# Nanobody mutations against a YcgN family cysteine cluster protein

The target is a YcgN family cysteine cluster protein from Acetobacteraceae, possibly a single domain of it: MTFWTQKTLAQLSNTEWESLCDGCGRCCTVRLRRANLRLLTRLGCPLLSPETGQCSDYANRHERMAHCKALNPENVGDWLPRTCAYRLVKEGKPLPEWHHLVCGDRERVHEGYSVRGWVVPMEPGMDPMKHLVGHEEG

The starting nanobody, numbered sequentially along its chain, is: QVQLVESGGGLVQSGDSLRLSCTASGRKISDLSVGWYRQAPGKRRELVADIDFDDSTNYADSVKGRFTISRDNTKDTVYLQMNSLKPEDTAVYYCNAIEFGVSRVYWGKGTQVTVSS

Computed backbone of the complex, before any changes:
């Protein structure tokens, strides 16, 4: 059996913990809260690389970006995207079939489920309300 | 499944106009947030224009005033009208769509636009 169906987040080894992230980049997108909706935008953290879907300065991300949170088993919650592997595991939900731990292919997430290619790094003067792509409850 | 098909690319001279079309199947275009991206050789893919689900539009600074994005929901098609084309507009142009309410993303195969001086 697979570790993510048998263990809580707190029980994961460091290797298991790091293996959960699929590199989708969606947690680094700009999302806005309006009443009971979370508004989704095309914009991303200035450090998010559209070419890779990954942070361009991972080592310094918390110093450079005030809103960048280090994840731990206690702070994983509904502020993360609904498809985030850490959130799914904490909620007792299955990983998607395109997740690399399920399908064995780390590139499947980039075939329609990640930020790669379409995300636009936020720049001064941009208005996130002009870049909406959808919304979700919560 | 959503499929996006671009058309309207070609070889033109500086100052000419072209209209690109992106036709969706599998979903109504009114349920999608659609963007046109372009990628020139050796350059990053860049957002050129987008139209969201309430018809709000955005344009890259390099194309403002020359390009117009629009949507025809009866034909499930998004258009990019490109006027006053310049050699710098030479690129493969890609249609991108994001499903409203679901974070699934689709790309077309691209259409080549070449603007000669």
């Amino acid at each position: 059996m697979t570790f993510w169906t048998q263990k809580t987040l707190a029980q994961l080894s460091n290797t298991e913990w790091e293996s959960l992230c699929d590199g989708c980049g969606r947690c680094c997108t700009v999302r806005l809260r309006r009443a009971n909706l979370r508004l989704l935008t095309r914009l991303g953290c200035p450090l998010l690389s559209p070419e890779t879907g990954q942070c361009s300065d991972y080592a310094n991300r918390h110093e450079r970006m005030a809103h960048c949170k280090a994840l731990n088993p206690e702070n994983v919650g509904d502020w993360l995207p609904r498809t985030c592997a850490y959130r799914l595991v904490k909620e007792g939900k299955p990983l998607p079939e395109w997740h690399h731990l399920v399908c064995g292919d780390r590139e499947r997430v980039h075939e329609g489920y990640s930020v790669r290619g379409w995300v636009v790094p936020m720049e001064p003067g941009m208005d996130p309300m002009k870049h909406l792509v959808g919304h979700e409850e919560g | 499944q959503v499929q996006l098909v671009e058309s309207g690319g070609g070889l033109v001279q500086s100052g000419d106009s072209l209209r690109l079309s992106c036709t969706a199947s599998g979903r109504k275009i009114s349920d999608l947030s659609v963007g046109w991206y372009r990628q020139a050789p050796g350059k990053r893919r860049e957002l050129v224009a987008d139209i969201d689900f309430d018809d709000s539009t955005n344009y890259a600074d390099s194309v403002k005033g020359r390009f117009t994005i629009s949507r025809d929901n009866t034909k499930d098609t998004v258009y990019l009208q490109m006027n006053s084309l310049k050699p710098e507009d030479t690129a493969v142009y890609y249609c991108n769509a994001i499903e409203f309410g679901v974070s699934r993303v689709y790309w077309g195969k691209g259409t080549q636009v070449t603007v000669s001086s």

All structures and binding effects here are computed predictions, not measurements.

## Candidate 1

For binding to the target, is R104Y an upgrade or a downgrade?

Prediction: A large downgrade. In the parent, the best design so far, CDR3 residue R104 hydrogen-bonds to target Y113 and lies against it. With tyrosine, no reliable complex emerges, suggesting that a rigid ring cannot replace arginine's reach and charge.

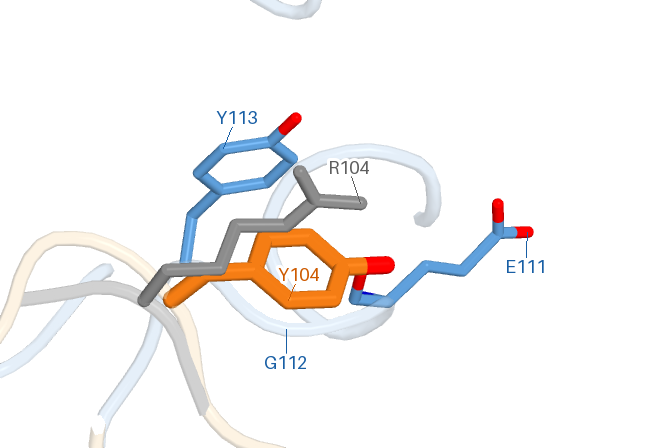
R104Y beside target E111, G112 and Y113, with the old side chain gray, the new one orange and target residues blue. Each close-up shows one of several predicted models, with close polar atoms joined by dashes; the discussion ignores those that don't recur across predictions.

## Candidate 2

Is S33Q in CDR1 beneficial, detrimental or neutral?

Prediction: Strongly detrimental. The parent's S33 hydrogen-bonds to target R42 and rests against target V133. Glutamine can also hydrogen-bond, yet the binding mode becomes uncertain, perhaps because it is too long.

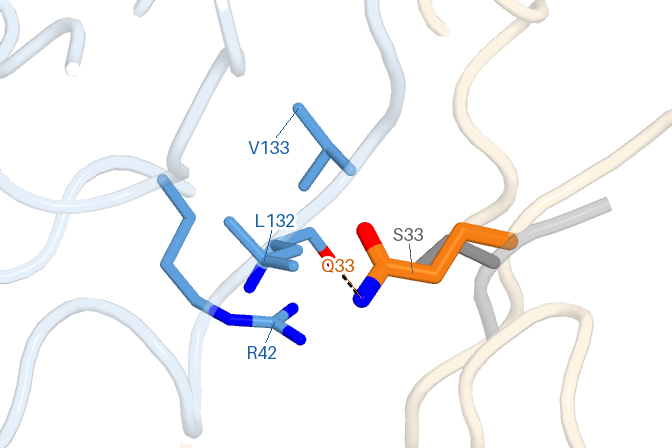
S33Q with target R42, L132 and V133.

## Candidate 3

Does S33M outperform the parent at binding?

Prediction: No, it underperforms badly. Methionine might suit hydrophobic target V133, but it adds bulk and lacks the hydroxyl that serine offers target R42. No dependable placement is found.

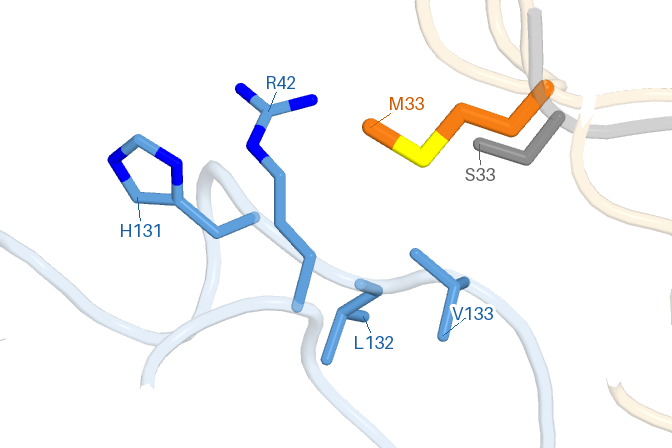
S33M with target R42, H131, L132 and V133.

## Candidate 4

Is complex formation favoured or disfavoured by I98V in CDR3?

Prediction: Heavily disfavoured. The parent's I98 nestles against target W118 and V133. Valine is only one carbon smaller, but the complex is no longer modelled with confidence, so a close hydrophobic fit probably matters.

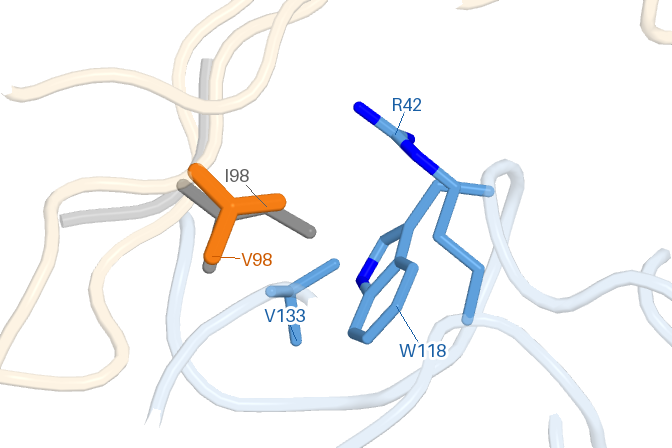
I98V with target R42, W118 and V133.

## Candidate 5

Is S33W an upgrade or a downgrade for binding?

Prediction: A steep downgrade. Tryptophan replaces the serine beside target R42 and V133, and the docking becomes unreliable. Larger polar, aliphatic and aromatic side chains all fare poorly here, which points to limited space.

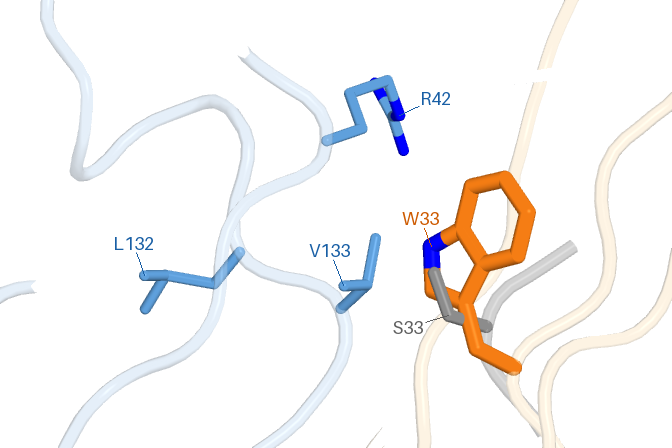
S33W with target R42, L132 and V133.

## Candidate 6

Which label fits N58M with I98D: beneficial, detrimental or neutral?

Prediction: Severely detrimental. In the parent, CDR2 residue N58 only grazes target K130 and H131, while I98 contacts target W118 and V133. The candidate has no trustworthy bound arrangement. Burying a charge at 98 is a plausible cause, though the mutations are not tested separately.

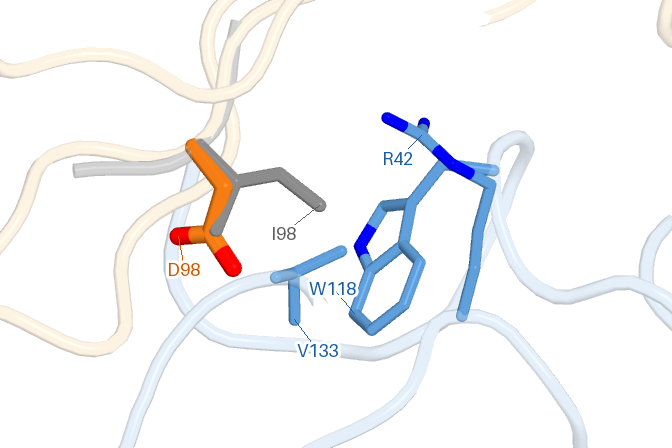
I98D, laid onto the parent's pose, with target R42, W118 and V133.

## Candidate 7

Does F53N with N96V bind better than the parent?

Prediction: No, it underperforms. In CDR2, F53 lies against target L132 and G134, whereas N53 makes no lasting contact. In CDR3, N96 hydrogen-bonds to target R42, whereas V96 merely brushes target W118. Either loss could outweigh the new salt bridge between binder D50 and target R42.

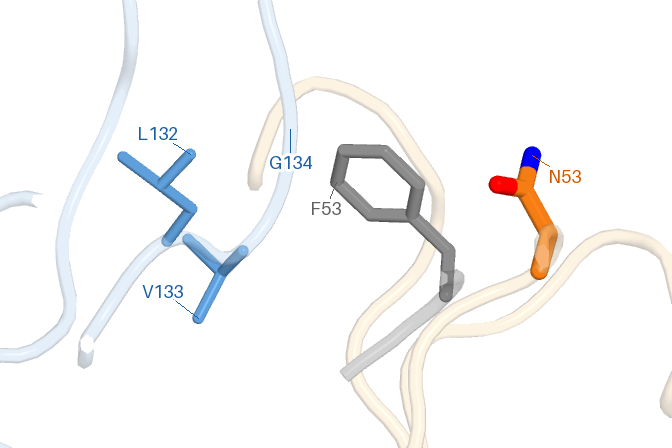
F53N with target L132, V133 and G134.

## Candidate 8

Does G35R in CDR1 favour or disfavour the complex?

Prediction: It strongly disfavours it. The parent's G35 just reaches target R42, and with arginine no convincing complex forms. Crowding and repulsion between positive charges are both plausible.

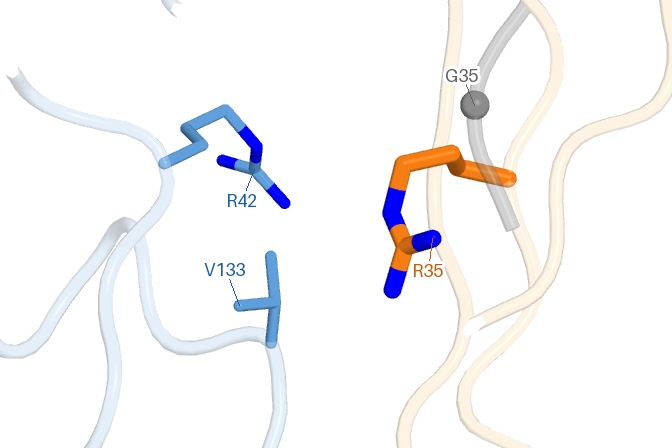
G35R with target R42 and V133.

## Candidate 9

For target binding, is F100K in CDR3 an upgrade or a downgrade?

Prediction: An upgrade. Both side chains only skim target V133 and G134, so local contacts do not explain the gain. Elsewhere, binder R104 adds a hydrogen bond to the backbone of target E111, which may contribute. This candidate becomes the parent.

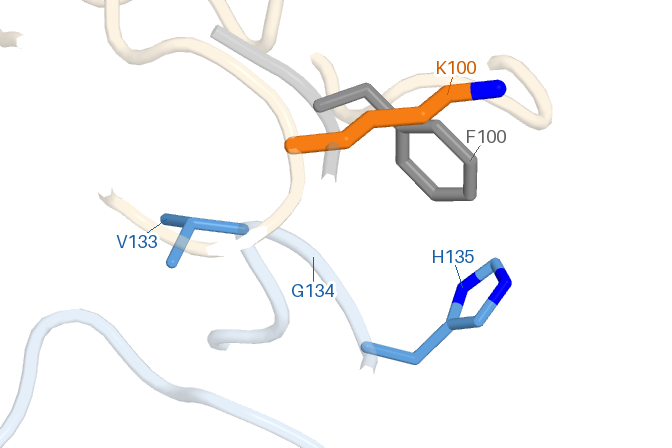
F100K with target V133, G134 and H135.

## Candidate 10

Are D52N and V105S together beneficial, detrimental or neutral?

Prediction: Beneficial. In CDR2, D52 scarcely meets target L132, but N52 rests against it and hydrogen-bonds to its backbone. An amide can donate such a bond, while a carboxylate cannot. In CDR3, S105 keeps valine's backbone pairing with target G112 and trades packing against target G112 and W118 for another hydrogen bond to the G112 backbone.

Elsewhere, binder D50 gains a salt bridge to target R42, and the backbone of binder S103 bonds to target R26. Binder V102 loses contact with target R26, and binder R104 loses its bond to target E111. Neither mutation can be credited alone, and both are carried forward.

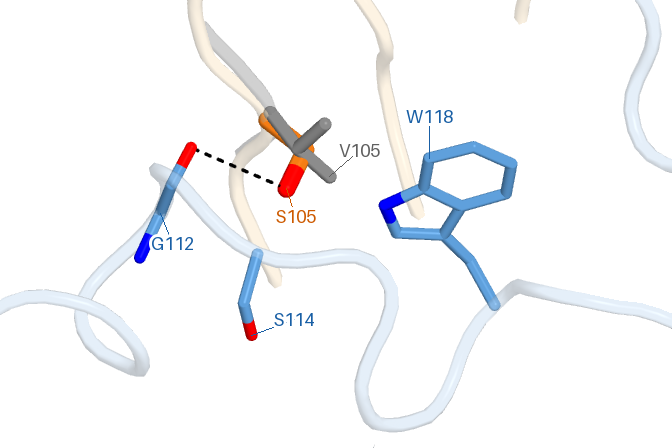
V105S with target G112, S114 and W118.

## Candidate 11

Does N96Q outperform the parent?

Prediction: No, they perform about alike. In this parent, N96 makes only glancing contact with target R42 and W118. The longer glutamine hydrogen-bonds to the former and leans on the latter, but these contacts bring no clear gain. N96 stays.

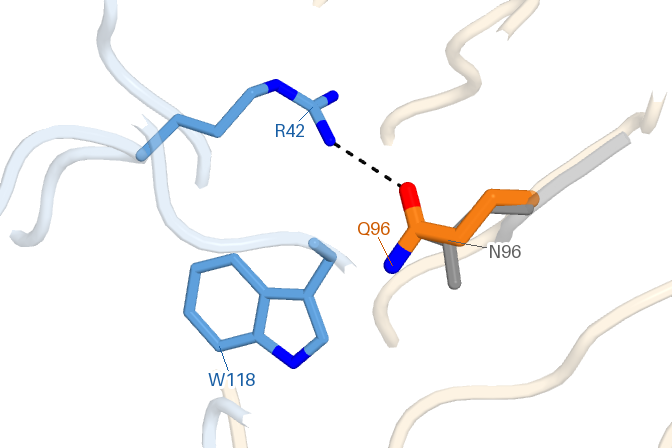
N96Q with target R42 and W118.

## Candidate 12

Is complex formation favoured or disfavoured by N96E?

Prediction: Sharply disfavoured. Asparagine's proximity to target R42 suggests a possible salt bridge, yet glutamate yields no credible binding mode. Since similarly sized glutamine is tolerated, the likely problem is the charge, perhaps partly buried beside target W118.

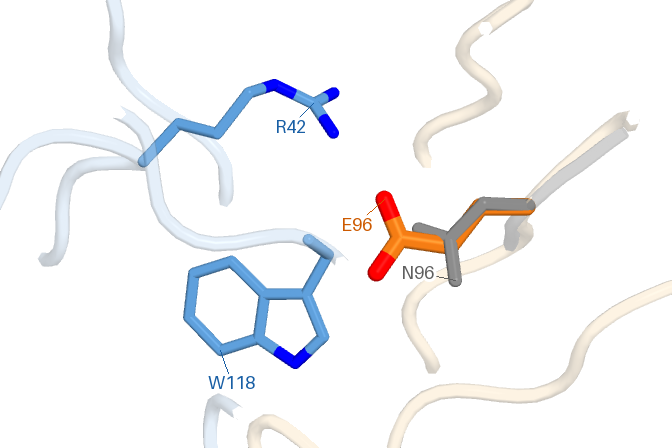
N96E, laid onto the parent's pose, with target R42 and W118.

## Candidate 13

Is S56D in CDR2 an upgrade or a downgrade for binding?

Prediction: An upgrade. Neither residue contacts the target consistently, so the effect is presumably indirect. Binder S105 now hydrogen-bonds to target W118 in place of its extra bond to target G112. Binder L47 loses its contact with target R42, and binder D50 its salt bridge there. These shifts do not clearly explain the gain. This candidate becomes the parent.

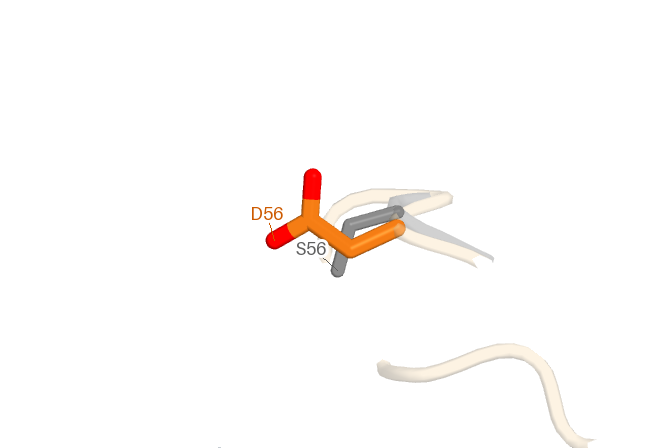
S56D, with no target residue close enough to draw.

## Candidate 14

Is I98G with S103T, both in CDR3, beneficial, detrimental or neutral?

Prediction: Highly detrimental. G98 gives up isoleucine's contacts with target W118 and V133. T103 touches target R26 but lacks serine's backbone hydrogen bond to it. Binder S33 also loses a bond to the backbone of target V133, although binder L47 and D50 recover their interactions with target R42. Given I98V, the missing isoleucine is a likely cause, but S103T may share the blame.

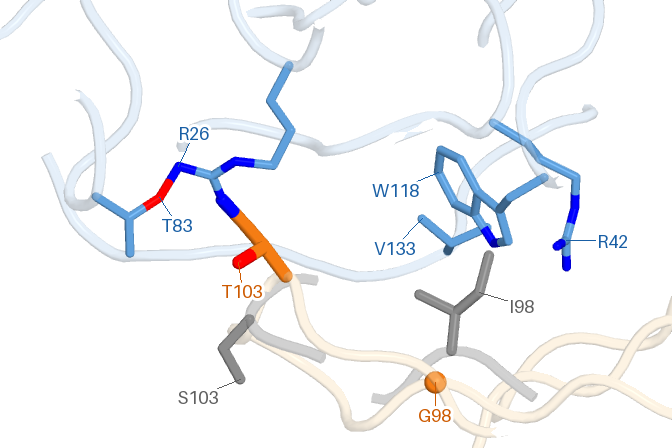
I98G and S103T with target R26, R42, T83, W118 and V133.

## Candidate 15

Does S105L bind better than the parent?

Prediction: No, it underperforms. Leucine keeps the backbone pairing with target G112 and presses against target G112 and W118, but loses serine's hydrogen bond to that tryptophan. A small polar group seems to suit this spot better than hydrophobic bulk.

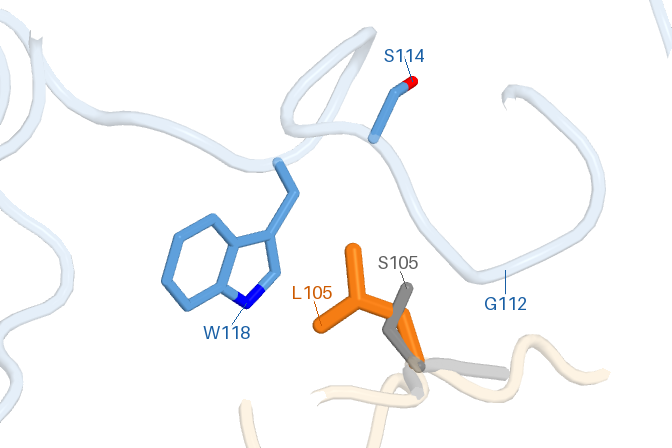
S105L with target G112, S114 and W118.

## Candidate 16

Does S103G favour or disfavour the complex?

Prediction: Neither; formation is essentially unaffected. Glycine preserves the hydrogen bond to target R26, which comes from the binder's backbone and needs no side chain. The parent keeps S103.

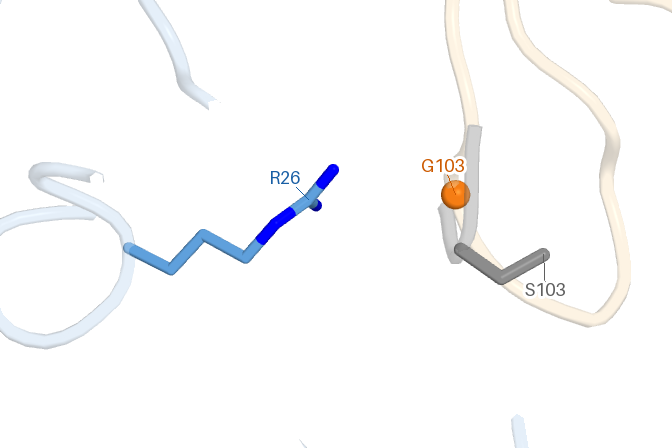
S103G with target R26.

## Candidate 17

For binding, is N58I with S105T an upgrade or a downgrade?

Prediction: A downgrade. I58 still touches target H131 but loses the hydrogen bond that this parent's N58 makes to the backbone of target K130. T105 keeps the backbone pairing with target G112 and adds another bond there, while its hydrogen bond to target W118 gives way to packing.

Around target R42, binder L47 regains contact, D50 exchanges packing for a salt bridge, and N96 forms a hydrogen bond. These gains evidently do not compensate, and either mutation could be responsible.

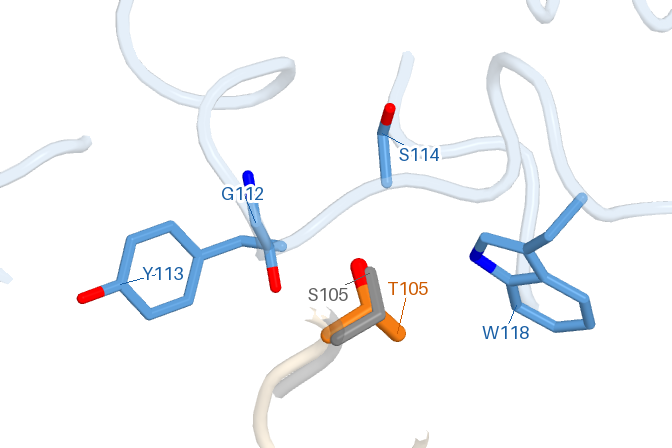
S105T with target G112, Y113, S114 and W118.

## The final design

The best design is candidate 13, carrying D52N, S56D, F100K and V105S. It is predicted to bind far better than the start, with a confidently modelled interface.

Its sequence is: QVQLVESGGGLVQSGDSLRLSCTASGRKISDLSVGWYRQAPGKRRELVADINFDDDTNYADSVKGRFTISRDNTKDTVYLQMNSLKPEDTAVYYCNAIEKGVSRSYWGKGTQVTVSS

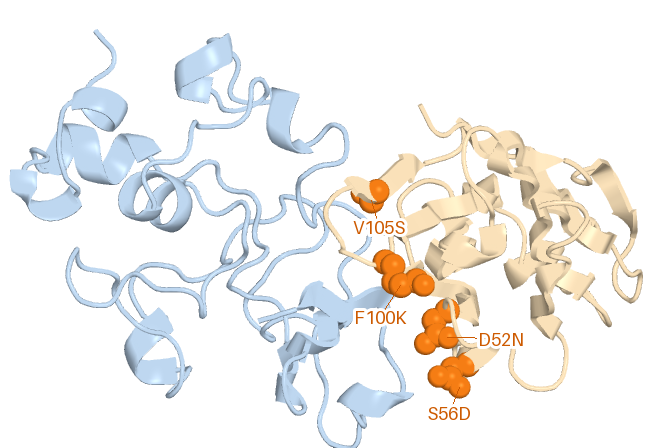
The whole final complex, with the target pale blue, the binder pale orange and side chains that differ from the start as orange spheres.

## What does this target want from a binder?

The predictions favour isoleucine at binder position 98, against target W118 and V133, with small residues at 33 and 35. Binder R104 is best kept against target Y113. Position 105 pairs with the backbone of target G112 and does best as serine, hydrogen-bonded to target W118.

Along target K130 to H135, the favoured design uses binder N52 and N58 to bond to the backbone, F53 for packing, and K100 for a backbone pairing with target H135. Binder D56 helps without direct contact. The untested framework contacts also matter in the model: Y37 with target R42 and W118, R44 with target E51, L47 with target V120, and W107 with target G117 and W118.

Position 96 accepts either neutral amide, and 103 accepts serine or glycine. The predictions argue against bulk at 33, arginine at 35, glutamate at 96, a smaller residue at 98, tyrosine at 104 and leucine at 105. Extra contacts with target R42 are no reliable sign of better predicted binding.